The site on Mal d 1, the major apple allergen, poses a problem of mixed chemistry. A long helix and the segments beside it present nonpolar side chains, with charged residues and polar loops close by. A binder has to cover the nonpolar surface while leaving the polar groups either a partner or access to water.

The target sequence is: MGVYTFENEFTSEIPPSRLFKAFVLDADNLIPKIAPQAIKQAEILEGNGGPGTIKKITFGEGSQYGYVKHRIDSIDEASYSYSYTLIEGDALTDTIEKISYETKLVACGSGSTIKSISHYHTKGNIEIKEEHVKVGKEKAHGLFKLIESYLKDHPDAYN

The starting design, a 65-residue minibinder that meets the site mainly through its third helix, is: GEDDRIIAEFQRRVANMKSYSQEEVEELLQEIEDFYEENKDGNLTAAQKLALLVLIFIALFRLPP

Backbone model:
């Protein structure tokens, strides 16, 4: 068993309050609205949206994935911090028990720096290398760019 | 305009992506990303930029983990 940690960082001209509302607090409604072919729906299975909540995210028919389940570990709007654990689903392969994610938004001028950390927990003595997480990082980057573009196109949203 | 025609062609290719090999999806993704990066600071409207980023996002989820 092992834990392998990877870091990711993005920048945005969107202030952290708007970005947190869209990317963290309302993403379950927003993402399926703008990209249903990728993310069909997100639904709460247990909990009320706070820590301990279990969500099921169902992917669209064009996706290689069927679904994943996330457990929310923490949400703190005041510090723009969000962490969750991918506990079930197609991204976990035979060698990965769970993946936890920690994201923090920090004000940077009039915009934001978005810092994310992922922890891959393996089932055995398998090493997780940078090449194994590259596609996941590209998907996170794609989602971030999508939401940023939506916010630019909708200046009244999530203020 | 020509940008609308190019975007519509990308949309048709993404809609047919289920029949593509992984290599073909990666090539399509790269083509859309290159077009977006080359034109994002030019004459593309906000709606055209969003449409391209939606296509990029869809293509990313066609790739295996």
């Amino acid at each position: 068993m092992g834990v392998y940690t990877f870091e990711n960082e993005f920048t945005s001209e969107i202030p952290p309050s708007r970005l947190f509302k869209a990317f963290v607090l309302d993403a379950d409604n927003l993402i399926p609205k703008i990209a249903p072919q990728a993310i069909k729906q997100a639904e709460i299975l247990e909990g009320n949206g706070g820590p301990g909540t279990i969500k099921k995210i169902t992917f669209g028919e064009g996706s290689q994935y069927g679904y994943v389940k996330h457990r929310i570990d923490s949400i703190d709007e005041a510090s723009y911090s969000y962490s969750y654990t991918l506990i079930e689903g197609d991204a976990l392969t035979d060698t990965i028990e769970k993946i936890s994610y920690e994201t923090k938004l920090v004000a940077c001028g009039s915009g934001s720096t978005i810092k994310s950390i992922s922890h891959y927990h393996t089932k055995g003595n398998i090493e997780i290398k940078e090449e194994h997480v590259k596609v996941g990082k590209e998907k996170a980057h794609g989602l971030f760019k999508l939401i940023e573009s939506y916010l630019k196109d909708h200046p009244d949203a999530y203020n | 305009g020509e940008d609308d025609r190019i975007i519509a062609e990308f949309q048709r290719r993404v809609a047919n992506m289920k029949s593509y090999s992984q290599e073909e999806v990666e090539e399509l993704l790269q083509e859309i990303e290159d077009f977006y990066e080359e034109n994002k600071d030019g004459n593309l409207t906000a709606a055209q930029k969003l449409a391209l980023l939606v296509l990029i996002f869809i293509a990313l989820f066609r790739l295996p983990p």

All structures and outcomes here are computed from a structural model, so they are plausible but have not been checked by experiment. Each candidate makes one edit to the best design so far.

## Candidate 1: Phe61Ser

Binder Phe61, late in helix 3, lies against target Ile39, Phe59, Tyr65 and Lys139, and its backbone hydrogen-bonds to Ser63 and Gln64. With serine here, computed binding is about unchanged, and the edit is not kept. Serine touches target Ala38 and retains only the Ser63 bond. The contacts do not explain why losing the ring costs so little.

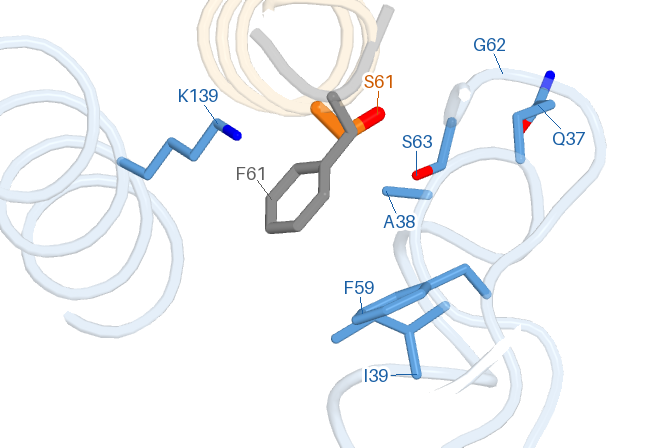
Phe61Ser near target Ala38, Ile39, Phe59 and Ser63, with the old side chain gray, the new one orange and target residues blue. Here and below, any dashes link polar atoms that lie close in one sampled model; some don't hold up in repeat predictions, and the text doesn't count them.

## Candidate 2: Pro65Val

Valine replaces the binder's last residue, Pro65, which rests on target Tyr65. The candidate scores about level with the starting design, so proline stays. Valine lies against target Asp90 and Ala91 instead, suggesting that the tail can trade one resting place for another.

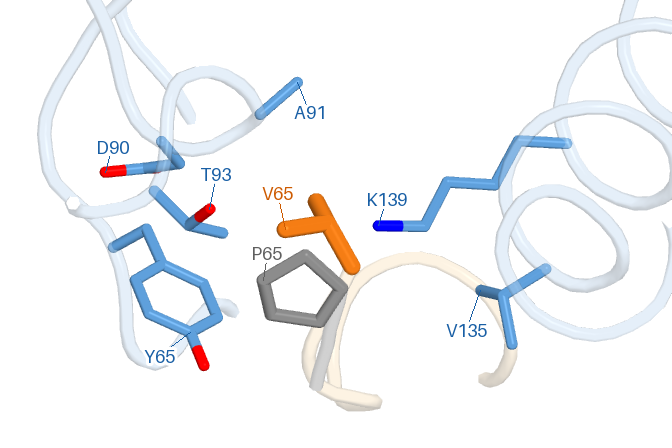
Pro65Val with target Tyr65, Asp90 and Ala91.

## Candidate 3: Leu60Tyr

Binder Leu60, in helix 3, contacts target Glu138 and Lys139 and is changed to tyrosine. Computed binding goes down, and leucine is retained. Tyrosine reaches the same residues, so its bulk brings no new partner. Leucine probably fits better against the hydrocarbon stems of these charged side chains.

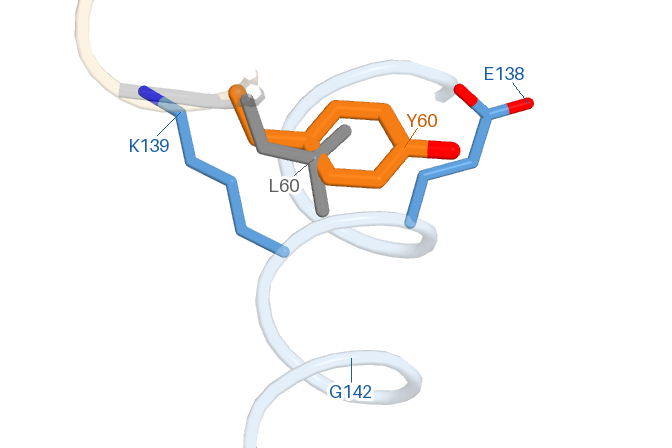
Leu60Tyr beside target Glu138 and Lys139.

## Candidate 4: Ala46Ser

Early in helix 3, binder Ala46 sits against target Asp153, and serine adds a hydroxyl there. This candidate is expected to be a stronger binder and becomes the best design so far. Ser46 keeps the contact and hydrogen-bonds to Asp153, as does the backbone of binder Ala47. Pairing with the aspartate likely secures this end of the helix.

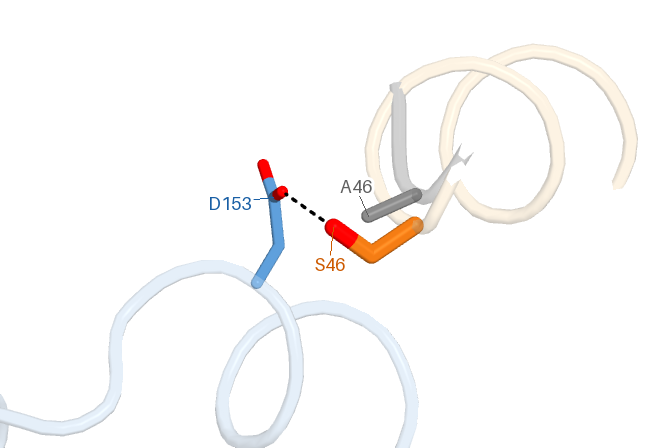
Ala46Ser next to target Asp153.

## Candidate 5: Arg62Val

Valine takes the place of binder Arg62, at the end of helix 3. The arginine touches target Gly62 and hydrogen-bonds to its backbone, while its own backbone bonds to target Gln64. The candidate scores below the best design so far and is dropped. Valine still touches Gly62 but makes neither bond, which probably loosens the hold on this target loop.

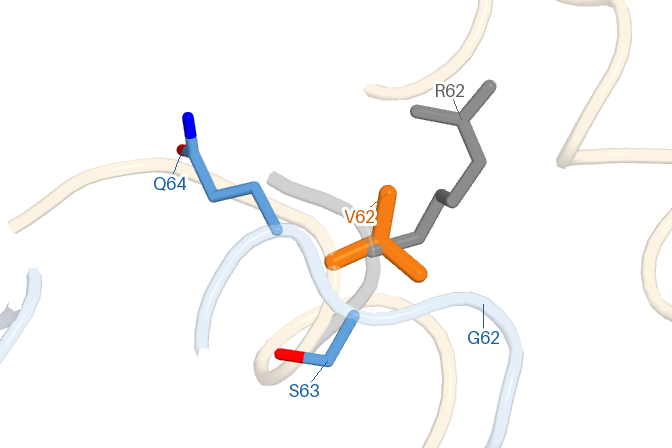
Arg62Val beside target Gly62, Ser63 and Gln64.

## Candidate 6: Phe57Gln

Binder Phe57 projects from helix 3 among target Ala35, Ala38, Ile39, Gly142, Leu143 and Leu146. With glutamine here, the design is expected to be a weaker binder, and the edit is discarded. Glutamine hydrogen-bonds to the backbone of target Lys139 but loses Ala35, Ala38 and Ile39, and the binder's bonds to target Asp153 and Gly62 disappear. Burying an amide in nonpolar surroundings likely costs more than the new bond returns.

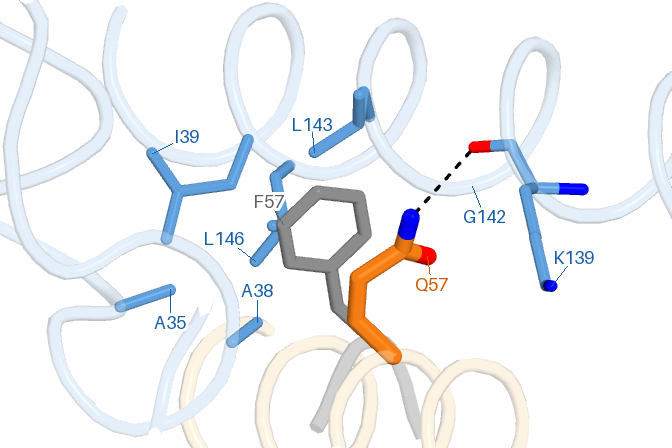
Phe57Gln among target Ala38, Ile39, Lys139, Leu143 and Leu146.

## Candidate 7: Leu60Thr

Binder Leu60, lying across target Glu138 and Lys139, now becomes threonine. Computed binding goes down sharply, so leucine stays. Threonine only grazes target Val135 and Lys139, and hydrogen bonds to Asp153 and Gly62 are lost elsewhere. It is probably too short for this surface, and it favors a helix less than leucine does.

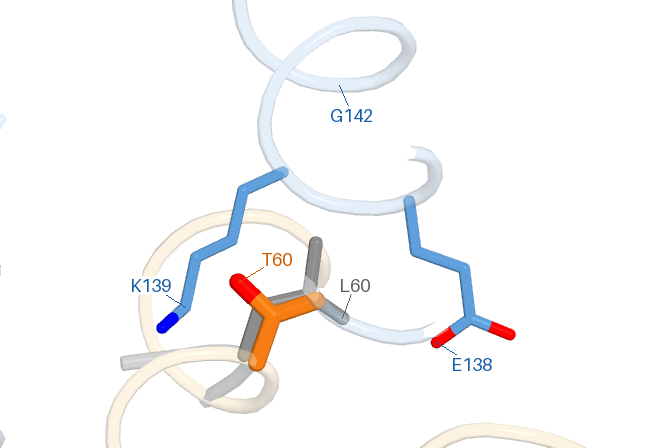
Leu60Thr with target Glu138, Lys139 and Gly142.

## Candidate 8: Lys49Leu

Binder Lys49, in helix 3, makes only a glancing contact with target Ser149 and is replaced by leucine. The candidate scores above the best design so far, and Leu49 is carried forward with Ser46. Leucine is equally marginal to the interface, although binder Phe57 now reaches target Ile31. The contacts at position 49 do not explain the gain; a steadier helix is one possibility.

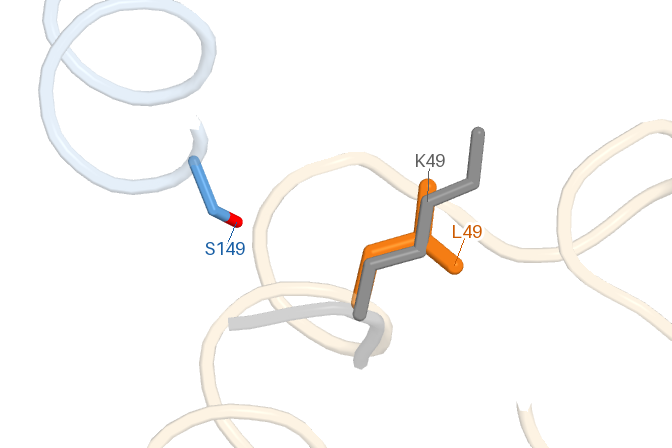
Lys49Leu near target Ser149.

## Candidate 9: Leu50Thr

Binder Leu50, in helix 3, rests against target Ser149, Tyr150 and Asp153, with a backbone hydrogen bond to Ser149. The threonine variant is expected to be a much weaker binder and is set aside. Threonine hydrogen-bonds to Ser149 but loses leucine's packing, and a polar bond seems a poor substitute for covering this surface.

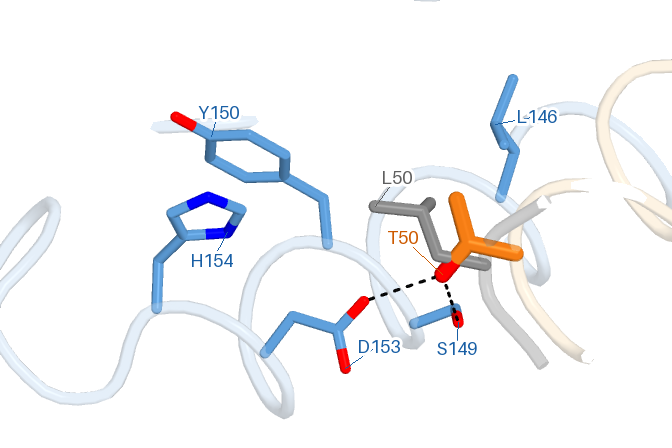
Leu50Thr facing target Ser149, Tyr150 and Asp153.

## Candidate 10: Leu50Lys

Lysine replaces the same binder leucine over target Ser149, Tyr150 and Asp153. This candidate scores far below the best design so far and is not kept. Lysine merely brushes target Leu146 and Ser149, and binder Ser46 and Ala47 lose some of their contact with Asp153. Length alone appears insufficient, probably because the charged tip prefers water.

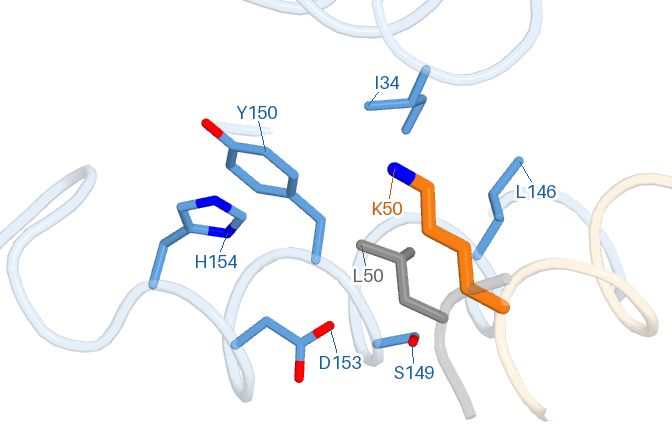
Leu50Lys with target Leu146, Ser149, Tyr150 and Asp153.

## Candidate 11: Leu63Tyr

Binder Leu63, in the tail after helix 3, lightly touches target Gln64, Tyr65 and Lys139. When it becomes tyrosine, computed binding goes down steeply, and leucine is retained. The new residue forms a backbone hydrogen bond to target Tyr65, but distant backbone bonds to Ser149 and Asp153 are lost. The ring may shift the whole helix, though the local contacts give no clear cause.

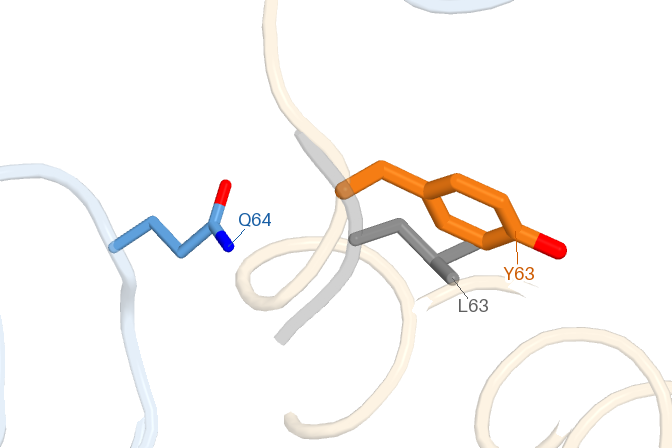
Leu63Tyr beside target Gln64.

## Candidate 12: Val54Ala

Binder Val54, midway along helix 3, contacts target Leu146 and is trimmed to alanine. The candidate scores about the same as the best design so far, which keeps valine. Alanine scarcely reaches target Ile34 and Leu146, so valine's extra packing seems to contribute little.

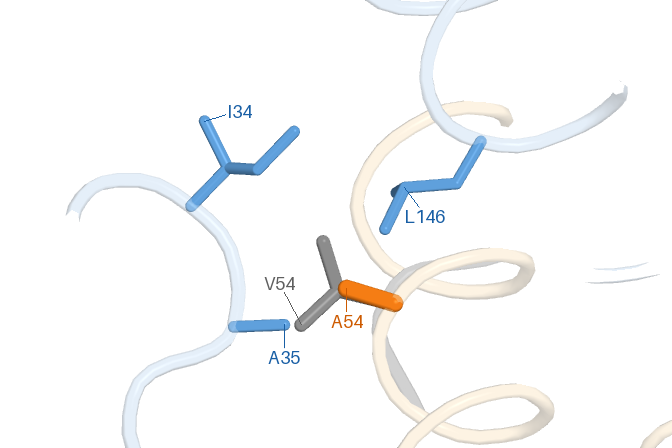
Val54Ala near target Ile34, Ala35 and Leu146.

## Candidate 13: Leu50Ala

Alanine removes most of the binder side chain that covers target Ser149, Tyr150 and Asp153. The result is expected to be a weaker binder, and Leu50 stays. Alanine makes only faint contact with Ser149 and Asp153, and binder Ser46 and Ala47 lose their bonds to Asp153. Lost packing is again the likely cause. The penalty may be milder than for threonine or lysine because alanine is nonpolar and suits a helix.

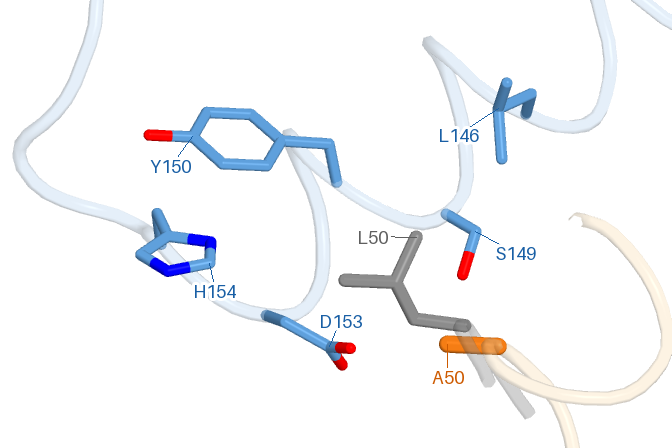
Leu50Ala opposite target Ser149, Tyr150 and Asp153.

## Candidate 14: Pro64Tyr

In the binder's tail, Pro64 leans on target Gln64 and is exchanged for tyrosine. Computed binding holds about steady, and the edit is not adopted. Tyrosine contacts target Val135, and binder Pro65 gains contacts while Leu60 and Phe61 lose some. These changes may roughly cancel.

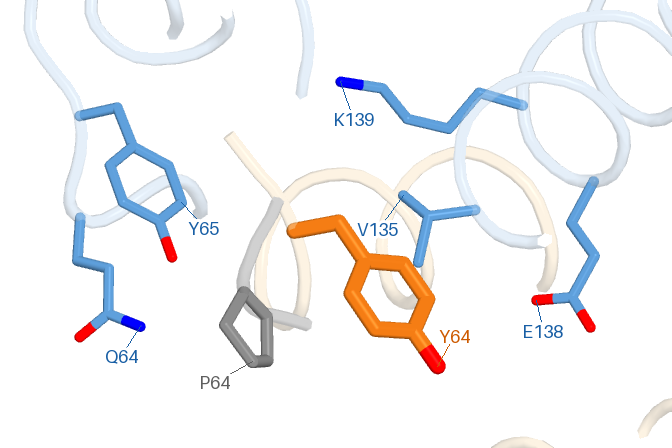
Pro64Tyr with target Gln64, Tyr65 and Val135.

## Candidate 15: Phe57Trp

Tryptophan enlarges the ring of binder Phe57, which touches target Ile31, Ala35, Ala38, Ile39, Gly142, Leu143 and Leu146. The candidate scores far below the best design so far and is dropped. Tryptophan keeps all these partners and adds target Lys139, including a bond to its backbone, but binder backbone bonds to target Ser63, Ser149 and Asp153 vanish. The larger ring probably keeps the helix from seating well.

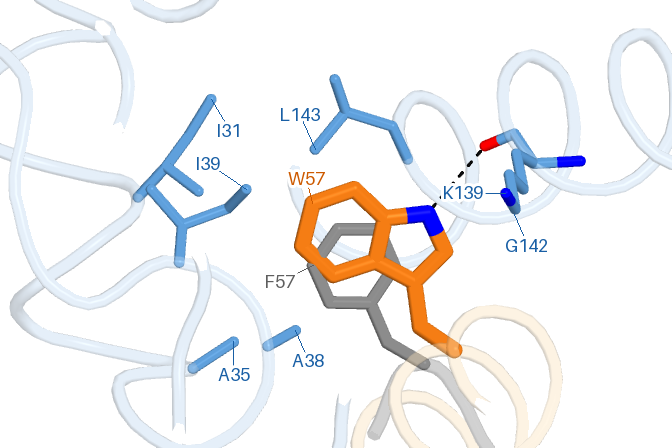
Phe57Trp among target Ile31, Ile39, Lys139 and Leu143.

## Candidate 16: Ile58Gln

Binder Ile58, in helix 3, lies against target Gln37. With glutamine, the design is expected to bind about as well, and isoleucine stays. Glutamine touches target Ala35, Gln37 and Ala38 and bonds to the Gln37 backbone. That gain may be offset by the loss of binder Phe61's bonds to target Ser63 and Gln64.

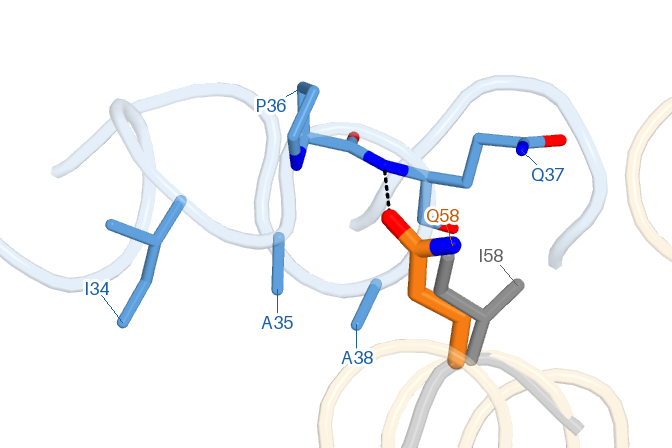
Ile58Gln beside target Ala35, Gln37 and Ala38.

## Candidate 17: Pro64Ser

Serine replaces binder Pro64, the tail residue resting on target Gln64. Computed binding hardly moves, so proline remains. Serine only skims Gln64. Together with the tyrosine result, this suggests that little depends on this side chain.

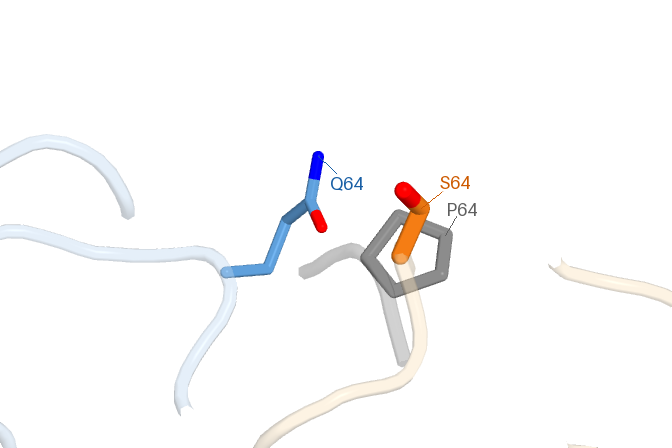
Pro64Ser next to target Gln64.

## Candidate 18: Lys18Arg

Binder Lys18, in helix 1, forms a salt bridge with target Glu61 and is changed to arginine. The candidate scores on a par with the best design so far and is not carried forward. Arginine keeps the bridge and adds packing against Glu61, so either positive side chain seems to serve.

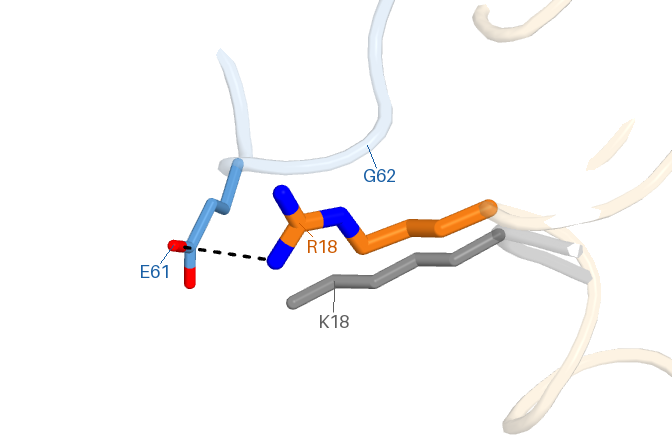
Lys18Arg with target Glu61 and Gly62.

## Candidate 19: Phe57Val

Valine replaces binder Phe57, whose ring spans from target Ile31, Ala35, Ala38 and Ile39 to Gly142, Leu143 and Leu146. Computed binding goes up, and the edit is kept. Valine touches only Gly142, Leu143 and Leu146. Binder Phe61 gains target Ile39 and Leu143 while giving up Tyr65 and its bonds to Ser63 and Gln64. A compact nonpolar residue may let Phe61 settle into the nonpolar patch, without glutamine's polarity or tryptophan's bulk.

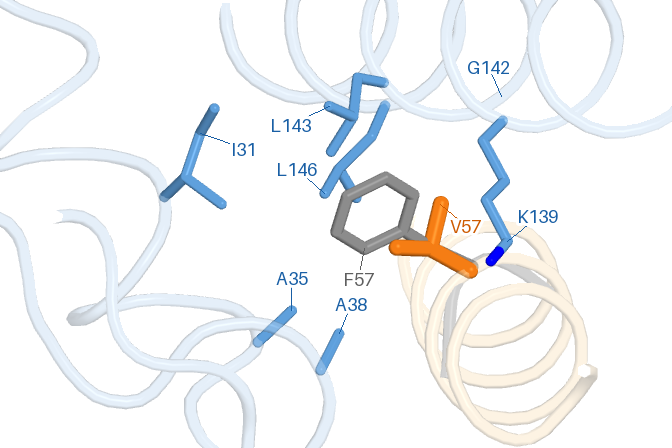
Phe57Val against target Gly142, Leu143 and Leu146.

## The resulting design

The best design overall carries Ala46Ser, Lys49Leu and Phe57Val, and is expected to be a much stronger binder than the start.

Its sequence is: GEDDRIIAEFQRRVANMKSYSQEEVEELLQEIEDFYEENKDGNLTSAQLLALLVLIVIALFRLPP

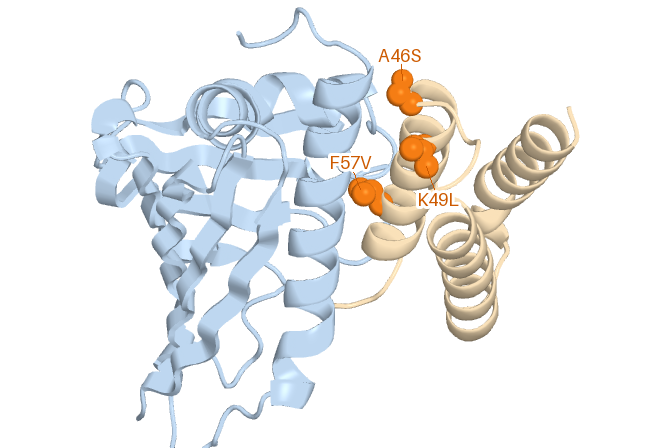
The whole complex, with the target pale blue, the binder pale orange and the side chains that differ from the start as orange spheres.

## What the target wants

The predictions favor a helix with a nonpolar middle and polar contacts at both ends. In the confidently modelled final interface, binder Leu50, Leu53, Val54, Val57 and Leu60 follow the target helix between Glu138 and Asp153. Leucine is preferred over every alternative tried at positions 50 and 60, and position 57 does best with compact, nonpolar valine. Binder Phe61 covers target Ile39, Phe59 and Leu143, although serine is tolerated there in the starting design.

At the ends, the predictions favor a small hydrogen-bond donor at binder position 46, facing target Asp153, and arginine over valine at 62, facing the target Gly62 backbone. They also prefer leucine to lysine at 49, despite little direct contact. Binder positions 18, 54, 58, 64 and 65 tolerate the edits tried.

The predictions disfavor short or polar residues at binder positions 50 and 60, glutamine or tryptophan at 57, and tyrosine at 60 or 63. An added contact or hydrogen bond does not by itself raise computed binding, so each edit is best judged by its effect along the whole helix.